Designing a nanobody against a DUF771 domain-containing protein

The starting design is a 123-residue nanobody that sets all three of its CDR loops against helices and loops of its target, a DUF771 domain-containing protein from Bacilli. All structures and outcomes here come from a computational model, so they are plausible predictions that no measurement has confirmed.

Target sequence, possibly one domain of the protein: MVQILEVSVPIQIPENFVLVEKNEYRKLKENELLGSTWDMKDLRRKLKNMSSSSIKSKLLYPNQKFLDVKNGGFVKYPSGRGSDWRFGALKMANYIEENWSELMTKDDGISSKNK

Starting nanobody: QVQLQESGGGLVQPGGSLRLSCAASGFTFDVTVMNWVRQAPGEGREWVSSIDPSGSLTYYADSVKGRFTIARDNVKNTLYLLMDSLKSDDTAVYYCARGGLGPVDDIETYKSWGQGTQVTVSS

Residues are numbered sequentially along each chain, not by an antibody scheme. In CDR1, T28 lies against target N94 and E98 and hydrogen-bonds to the latter, while V31 meets target K91, N94 and Y95. The binder's V33, D52, P53 and L57 gather around target F66. In CDR3, R98 forms a salt bridge with target E98, L101 rests on target N99 and E102, and K111 hydrogen-bonds to target E98 and N99. Each variant is made from, and compared with, the best design so far, called the parent.

1. What does L101→G do in CDR3? The modelled interaction gets weaker. Leucine lies against target N99 and E102, and its backbone hydrogen-bonds to E102. Glycine keeps a backbone but has no side chain, and the binder can no longer be placed reliably, which suggests that the side-chain packing matters.

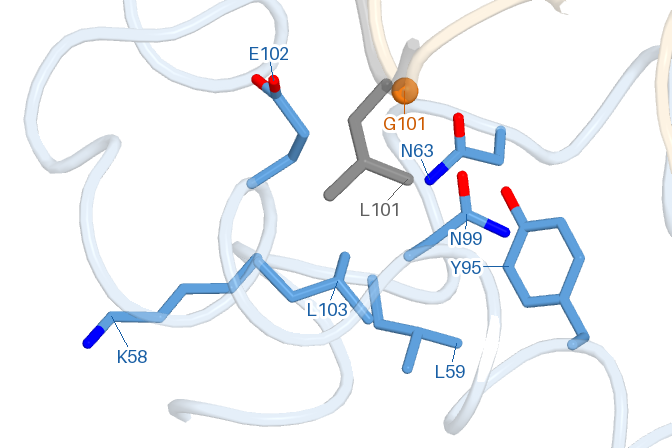
L101→G near target Y95, N99 and E102, with the old side chain in gray, the new residue in orange and target residues in blue. Each close-up shows one of several predicted models, with close polar atoms joined by dashes; the text goes by what most predictions agree on, which may be fewer bonds.

2. How does G102→P, next along the loop, fare? It ranks about level with the parent and is not kept. Glycine only grazes target N63, whereas proline reaches target F66. Contacts with target E98 are reshuffled and binder L101 loses its backbone hydrogen bond, so gains and losses may cancel.

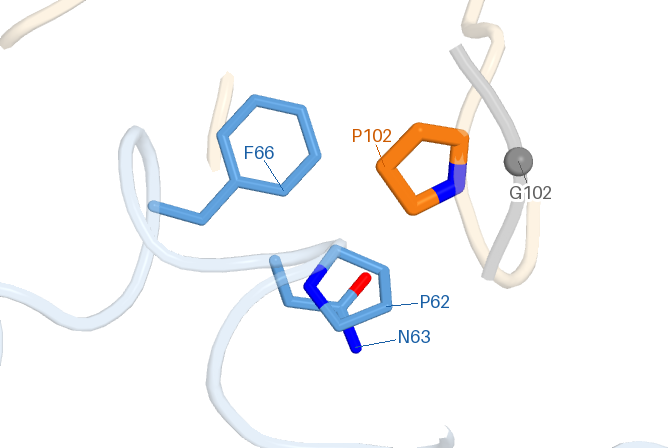
G102→P beside target P62, N63 and F66.

3. What follows from V31→K in CDR1? The variant underperforms in silico. Valine sits against target K91, N94 and Y95, but with lysine no dependable binding arrangement emerges. A long, positive side chain probably fits poorly so close to the target's own lysine.

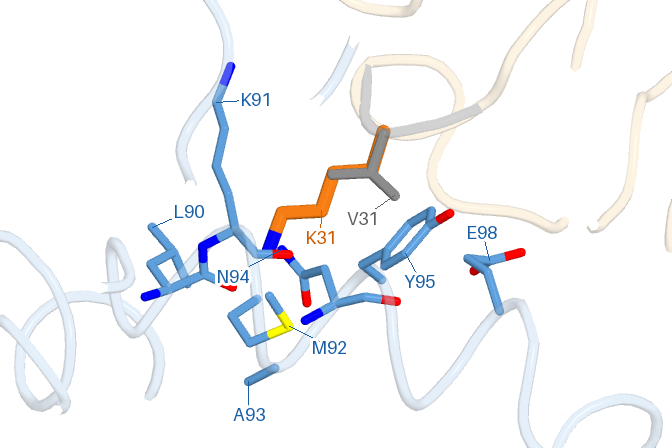
V31→K laid onto the parent's pose, with target K91, N94 and Y95.

4. Where does T32→R rank? It ranks lower than the parent. Threonine makes only glancing contact with target E98, and although arginine could in principle pair with that glutamate, the binder's placement becomes uncertain. The position may lack room for so long a side chain.

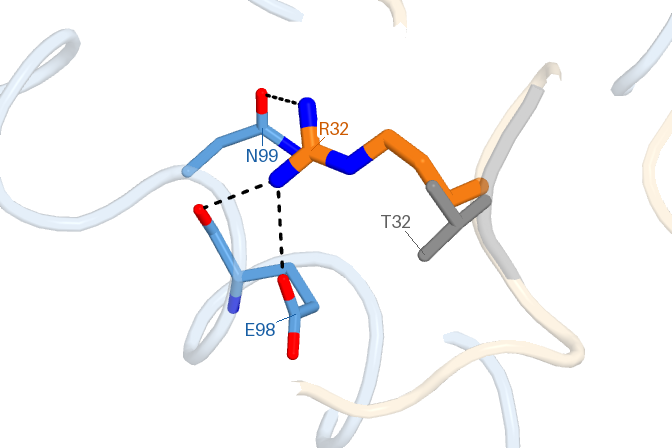
T32→R near target E98 and N99.

5. What is the effect of T28→I in CDR1? The modelled interaction gets much stronger, and this variant becomes the parent. Isoleucine gives up threonine's packing and side-chain hydrogen bond with target E98, keeps the backbone bond, and lies against target N94 and E97. E98 gains packing from binder F27 and a salt bridge from binder K111. A nonpolar group may suit the carbon-rich stems of these helix side chains better than a hydroxyl does.

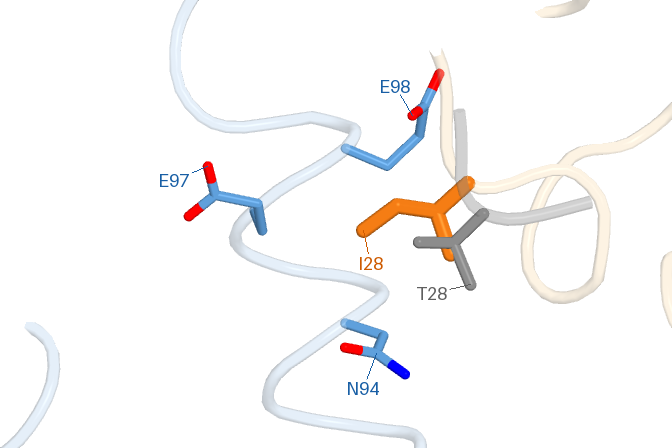
T28→I with target N94, E97 and E98.

6. How does V33→I, also in CDR1, compare? It ranks lower. Isoleucine retains valine's contact with target F66 and adds target N63, and CDR3 gains backbone hydrogen bonds, but binder P53 comes away from F66. The extra carbon may disturb the fit around that ring.

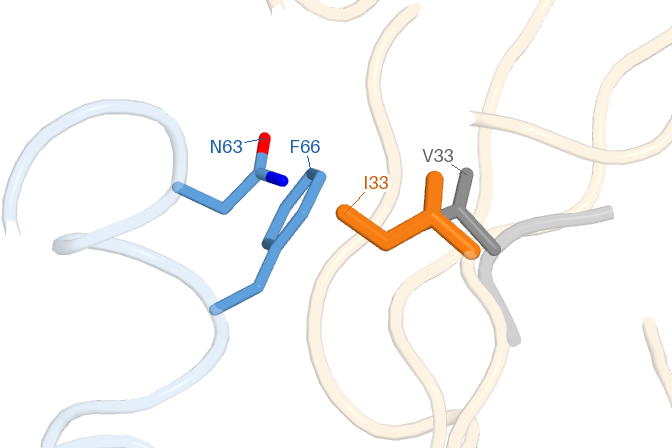
V33→I next to target N63 and F66.

7. What happens with D52→N/P53→N in CDR2? The pair outperforms the parent in silico and is carried forward. N52 touches target F66 as aspartate did, and adds hydrogen bonds to the backbone of target F66 and N71, plausibly because an amide can donate them where a carboxylate cannot. Position 53 shifts from target F66 to F74, while binder S50 joins the packing on F66. Neither edit can be credited alone.

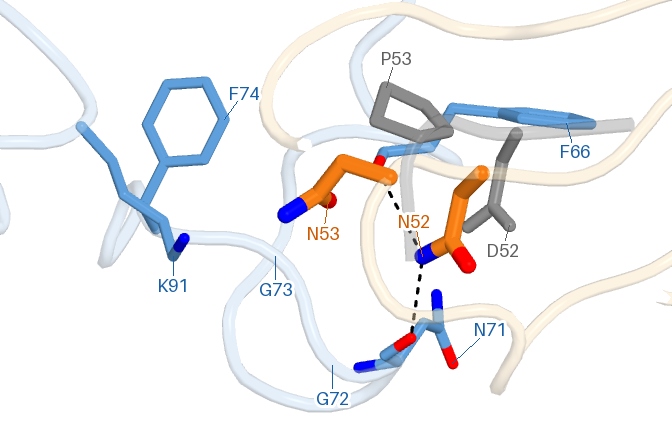
D52→N/P53→N with target F66, N71 and F74.

8. What comes of N52→S/V104→P, in CDR2 and CDR3? The variant ranks far lower. Both new residues still touch target F66, but serine loses asparagine's hydrogen bonds to the target backbone. Proline, which has no backbone NH, loses valine's backbone hydrogen bond and packing with target N63. Either edit, or both, could be responsible.

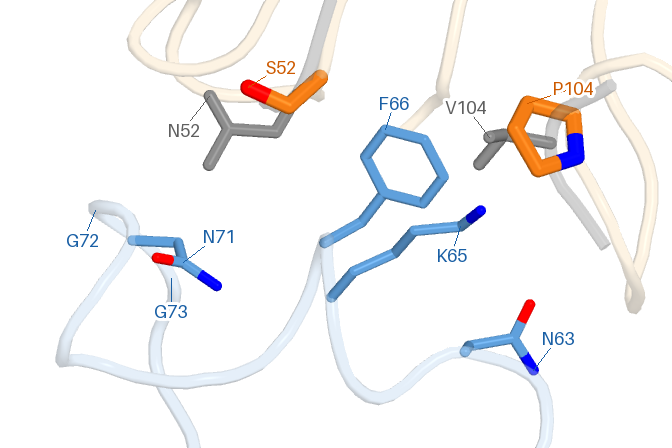
N52→S/V104→P around target N63, F66 and N71.

9. How does P103→L in CDR3 turn out? The modelled interaction gets much weaker. Proline only brushes target P62 and N63, so its contacts do not explain why the variant has no clear pose. Its rigid ring may help shape the loop.

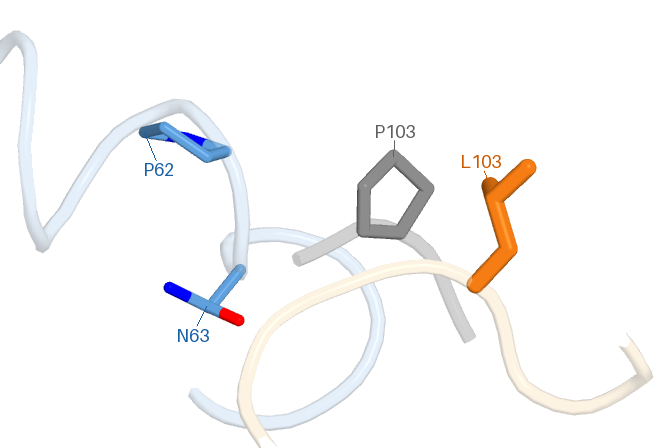
P103→L beside target P62 and N63.

10. What do S54→W/K111→V do together? They underperform heavily in silico. In CDR2, S54 nestles against target G72 and bonds to its backbone, while in CDR3, K111 hydrogen-bonds to target E98 and N99. The variant cannot be positioned with confidence, perhaps owing to tryptophan's bulk, valine's lack of a polar group, or both.

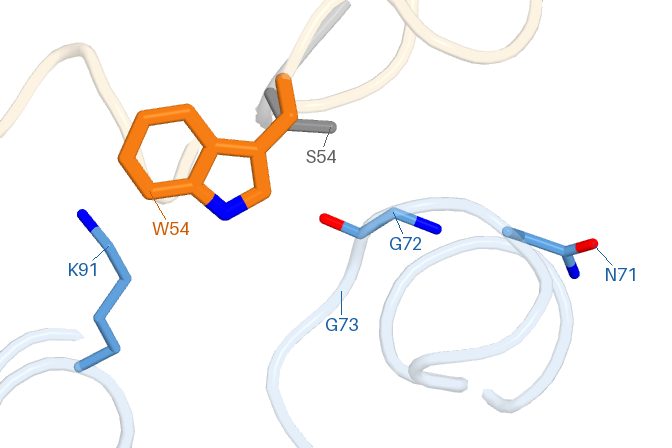
S54→W near target N71, G72 and G73.

11. Where does G102→Y leave the design? It ranks far below the parent. The glycine backbone now hydrogen-bonds to target N63, and with tyrosine no convincing complex is predicted. Since proline makes little difference in the starting design, the likely trouble is the size of the aromatic ring.

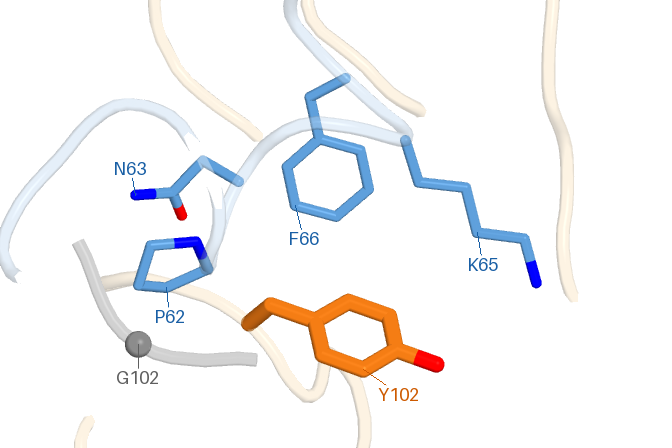
G102→Y with target P62, N63 and F66.

12. What is the result of N52→D/N53→F? The modelled interaction weakens sharply. Phenylalanine extends beyond target F74 to F66, L67 and Y95, but aspartate loses the hydrogen bonds to the target backbone, and binder S54 parts from target G72. Broader hydrophobic contact apparently fails to replace those bonds, though the edits' effects cannot be separated.

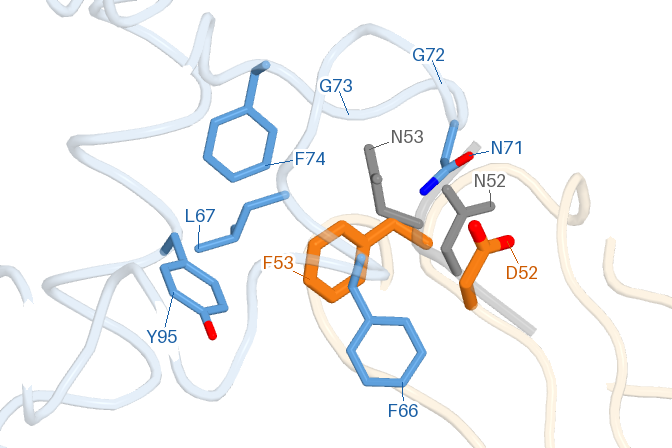
N52→D/N53→F among target F66, L67, N71, F74 and Y95.

13. How does I28→Y perform? It underperforms the parent in silico. Tyrosine keeps isoleucine's contacts with target N94 and E98 and adds E97, yet over in CDR3, V104 loses its backbone hydrogen bond to target N63. The larger ring may nudge the whole binder.

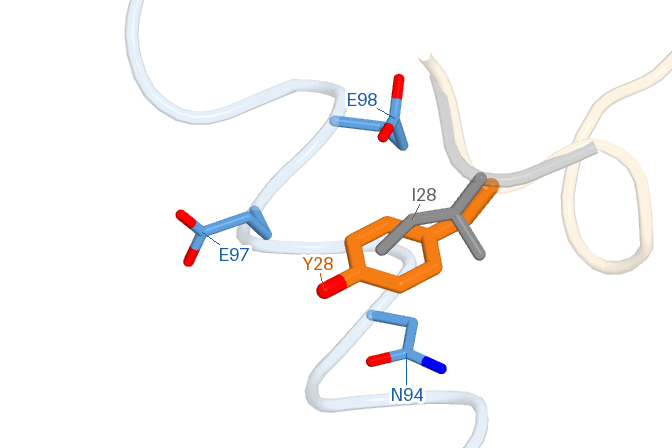
I28→Y alongside target N94, E97 and E98.

14. What does L101→P bring? The variant ranks far lower. In this parent, leucine lies among target Y95, N99, E102 and L103, with a backbone hydrogen bond to E102. Proline leaves the pose unresolved, probably because it has less reach and constrains the backbone.

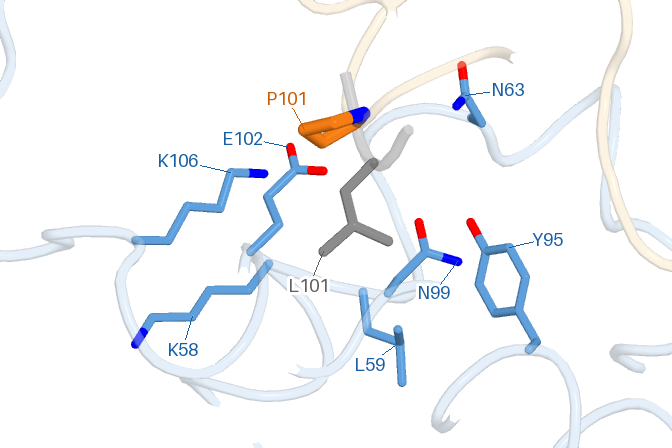
L101→P laid onto the parent's pose, with target Y95, N99 and E102.

15. And L101→R? The modelled interaction becomes much weaker. Target E102 offers an opposite charge, yet no trustworthy pose replaces the one that leucine supports. A charged group seems ill suited to a site lined partly by target Y95 and L103.

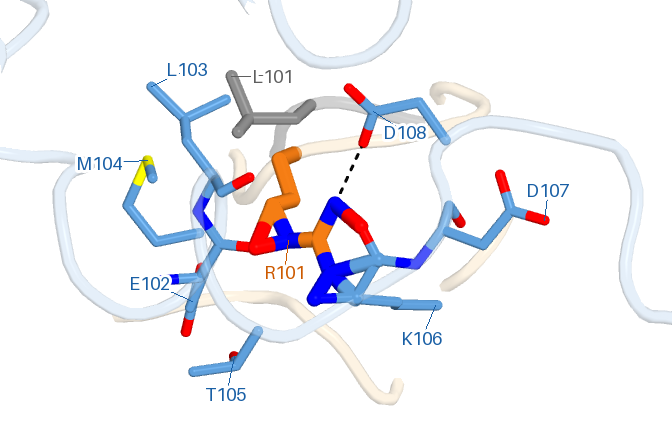
L101→R near target E102, L103 and K106.

16. What about L101→W? It underperforms by a wide margin in silico. Tryptophan keeps leucine's packing partners, reaches target K58, N63 and K106, and hydrogen-bonds to target Y95 and N99. However, the backbone bond to target E102 goes, binder N52 loses its bond to target F66, and binder N53 leaves target F74. Accommodating the ring appears to unseat CDR2.

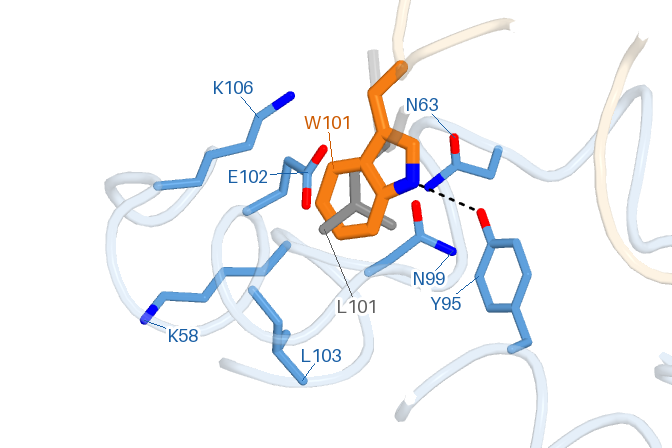
L101→W among target K58, Y95, N99, E102 and K106.

17. How does V31→I compare with the parent? It ranks much lower. Valine fits against target K91, N94 and Y95, but with isoleucine the binder's position is in doubt. Taken with the lysine variant, this suggests a tight limit on size.

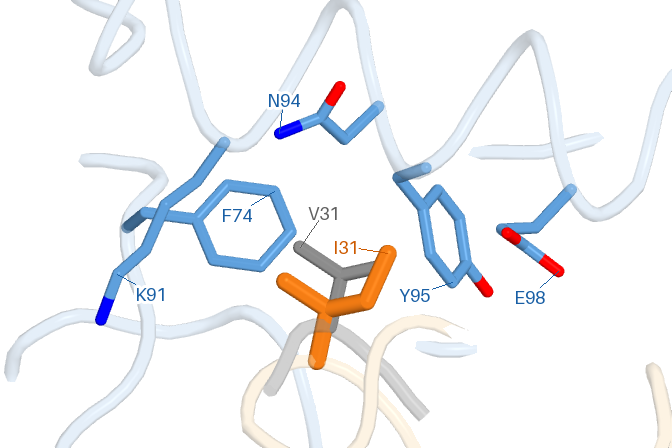
V31→I with target K91, N94 and Y95.

18. What changes with G99→T in CDR3? The modelled interaction gets stronger, and the edit joins the parent. Glycine scarcely reaches target N99, and threonine only skims target N63, so direct contacts do not explain the gain. Replacing a flexible glycine may steady the loop.

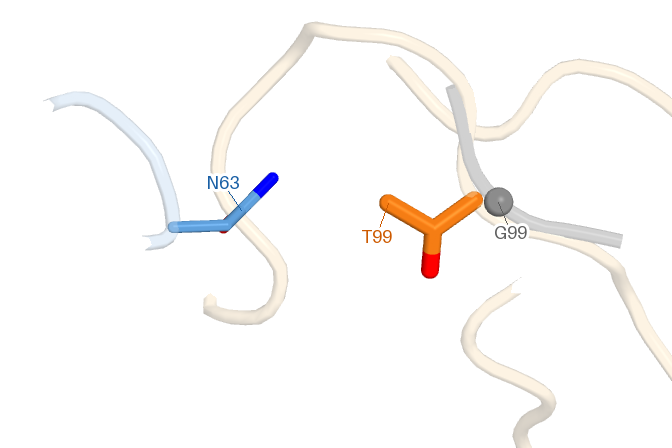
G99→T beside target N63.

19. How does L101→H fare? It ranks far below the parent. Leucine now contacts target Y95, N99, E102, L103 and K106, with backbone hydrogen bonds to E102 and K106. Histidine yields no reliable pose, its flat, polar ring presumably being a poor substitute for a branched hydrocarbon.

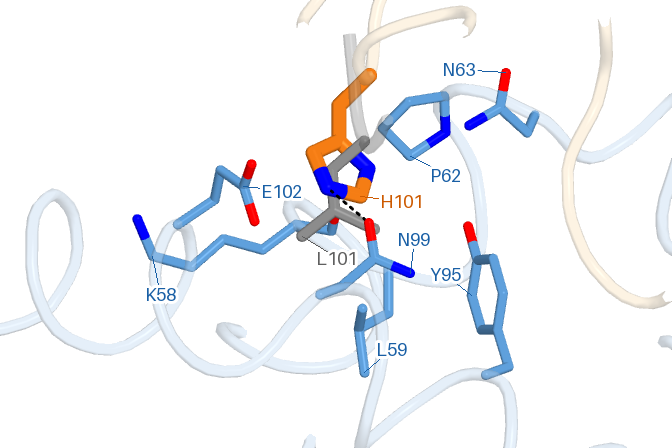
L101→H near target Y95, N99 and E102.

The best design overall is variant 18, which carries T28→I/D52→N/P53→N/G99→T. It ranks far higher than the starting design, and its interface is predicted with confidence.

Final nanobody: QVQLQESGGGLVQPGGSLRLSCAASGFIFDVTVMNWVRQAPGEGREWVSSINNSGSLTYYADSVKGRFTIARDNVKNTLYLLMDSLKSDDTAVYYCARTGLGPVDDIETYKSWGQGTQVTVSS

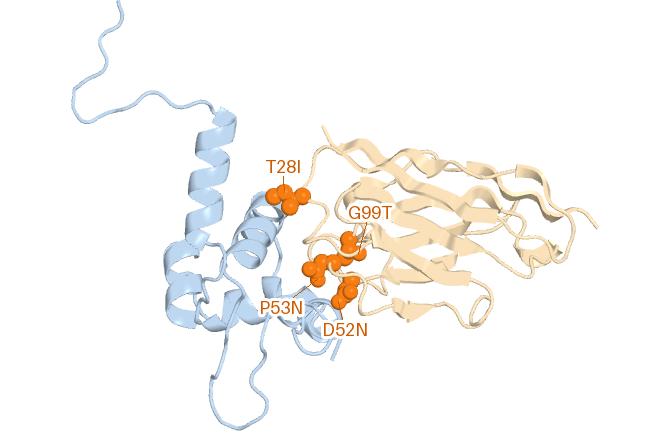
The final complex, with the target in pale blue, the binder in pale orange and the side chains that differ from the start as orange spheres.

The predictions favor a binder that surrounds target F66 while fitting closely along the target stretch from K91 to K106. The binder's V33, S50, N52, L57, Y59 and V104 enclose F66. In CDR2, the favored set is small and polar: N52 and S54 hydrogen-bond to the target backbone and N53 rests on target F74, although these positions are tested only in paired edits.

Along the helical stretch, the predictions favor aliphatic side chains of particular sizes: isoleucine at binder position 28, valine at 31 and leucine at 101, where every replacement tried ranks lower. Charged and polar contacts flank them, with binder D30 paired to target K91, binder R98 to target E98, and binder K111 bonded to target E98 and N99. CDR3 does best with T99 and P103, and with the backbone of G102 and V104 bonded to target N63.

The predictions disfavor larger side chains at binder positions 31 and 33, arginine at 32, tyrosine at 28 or 102, and leucine at 103. They also disfavor large rings that gain local contacts while the binder loses hydrogen bonds to the target backbone.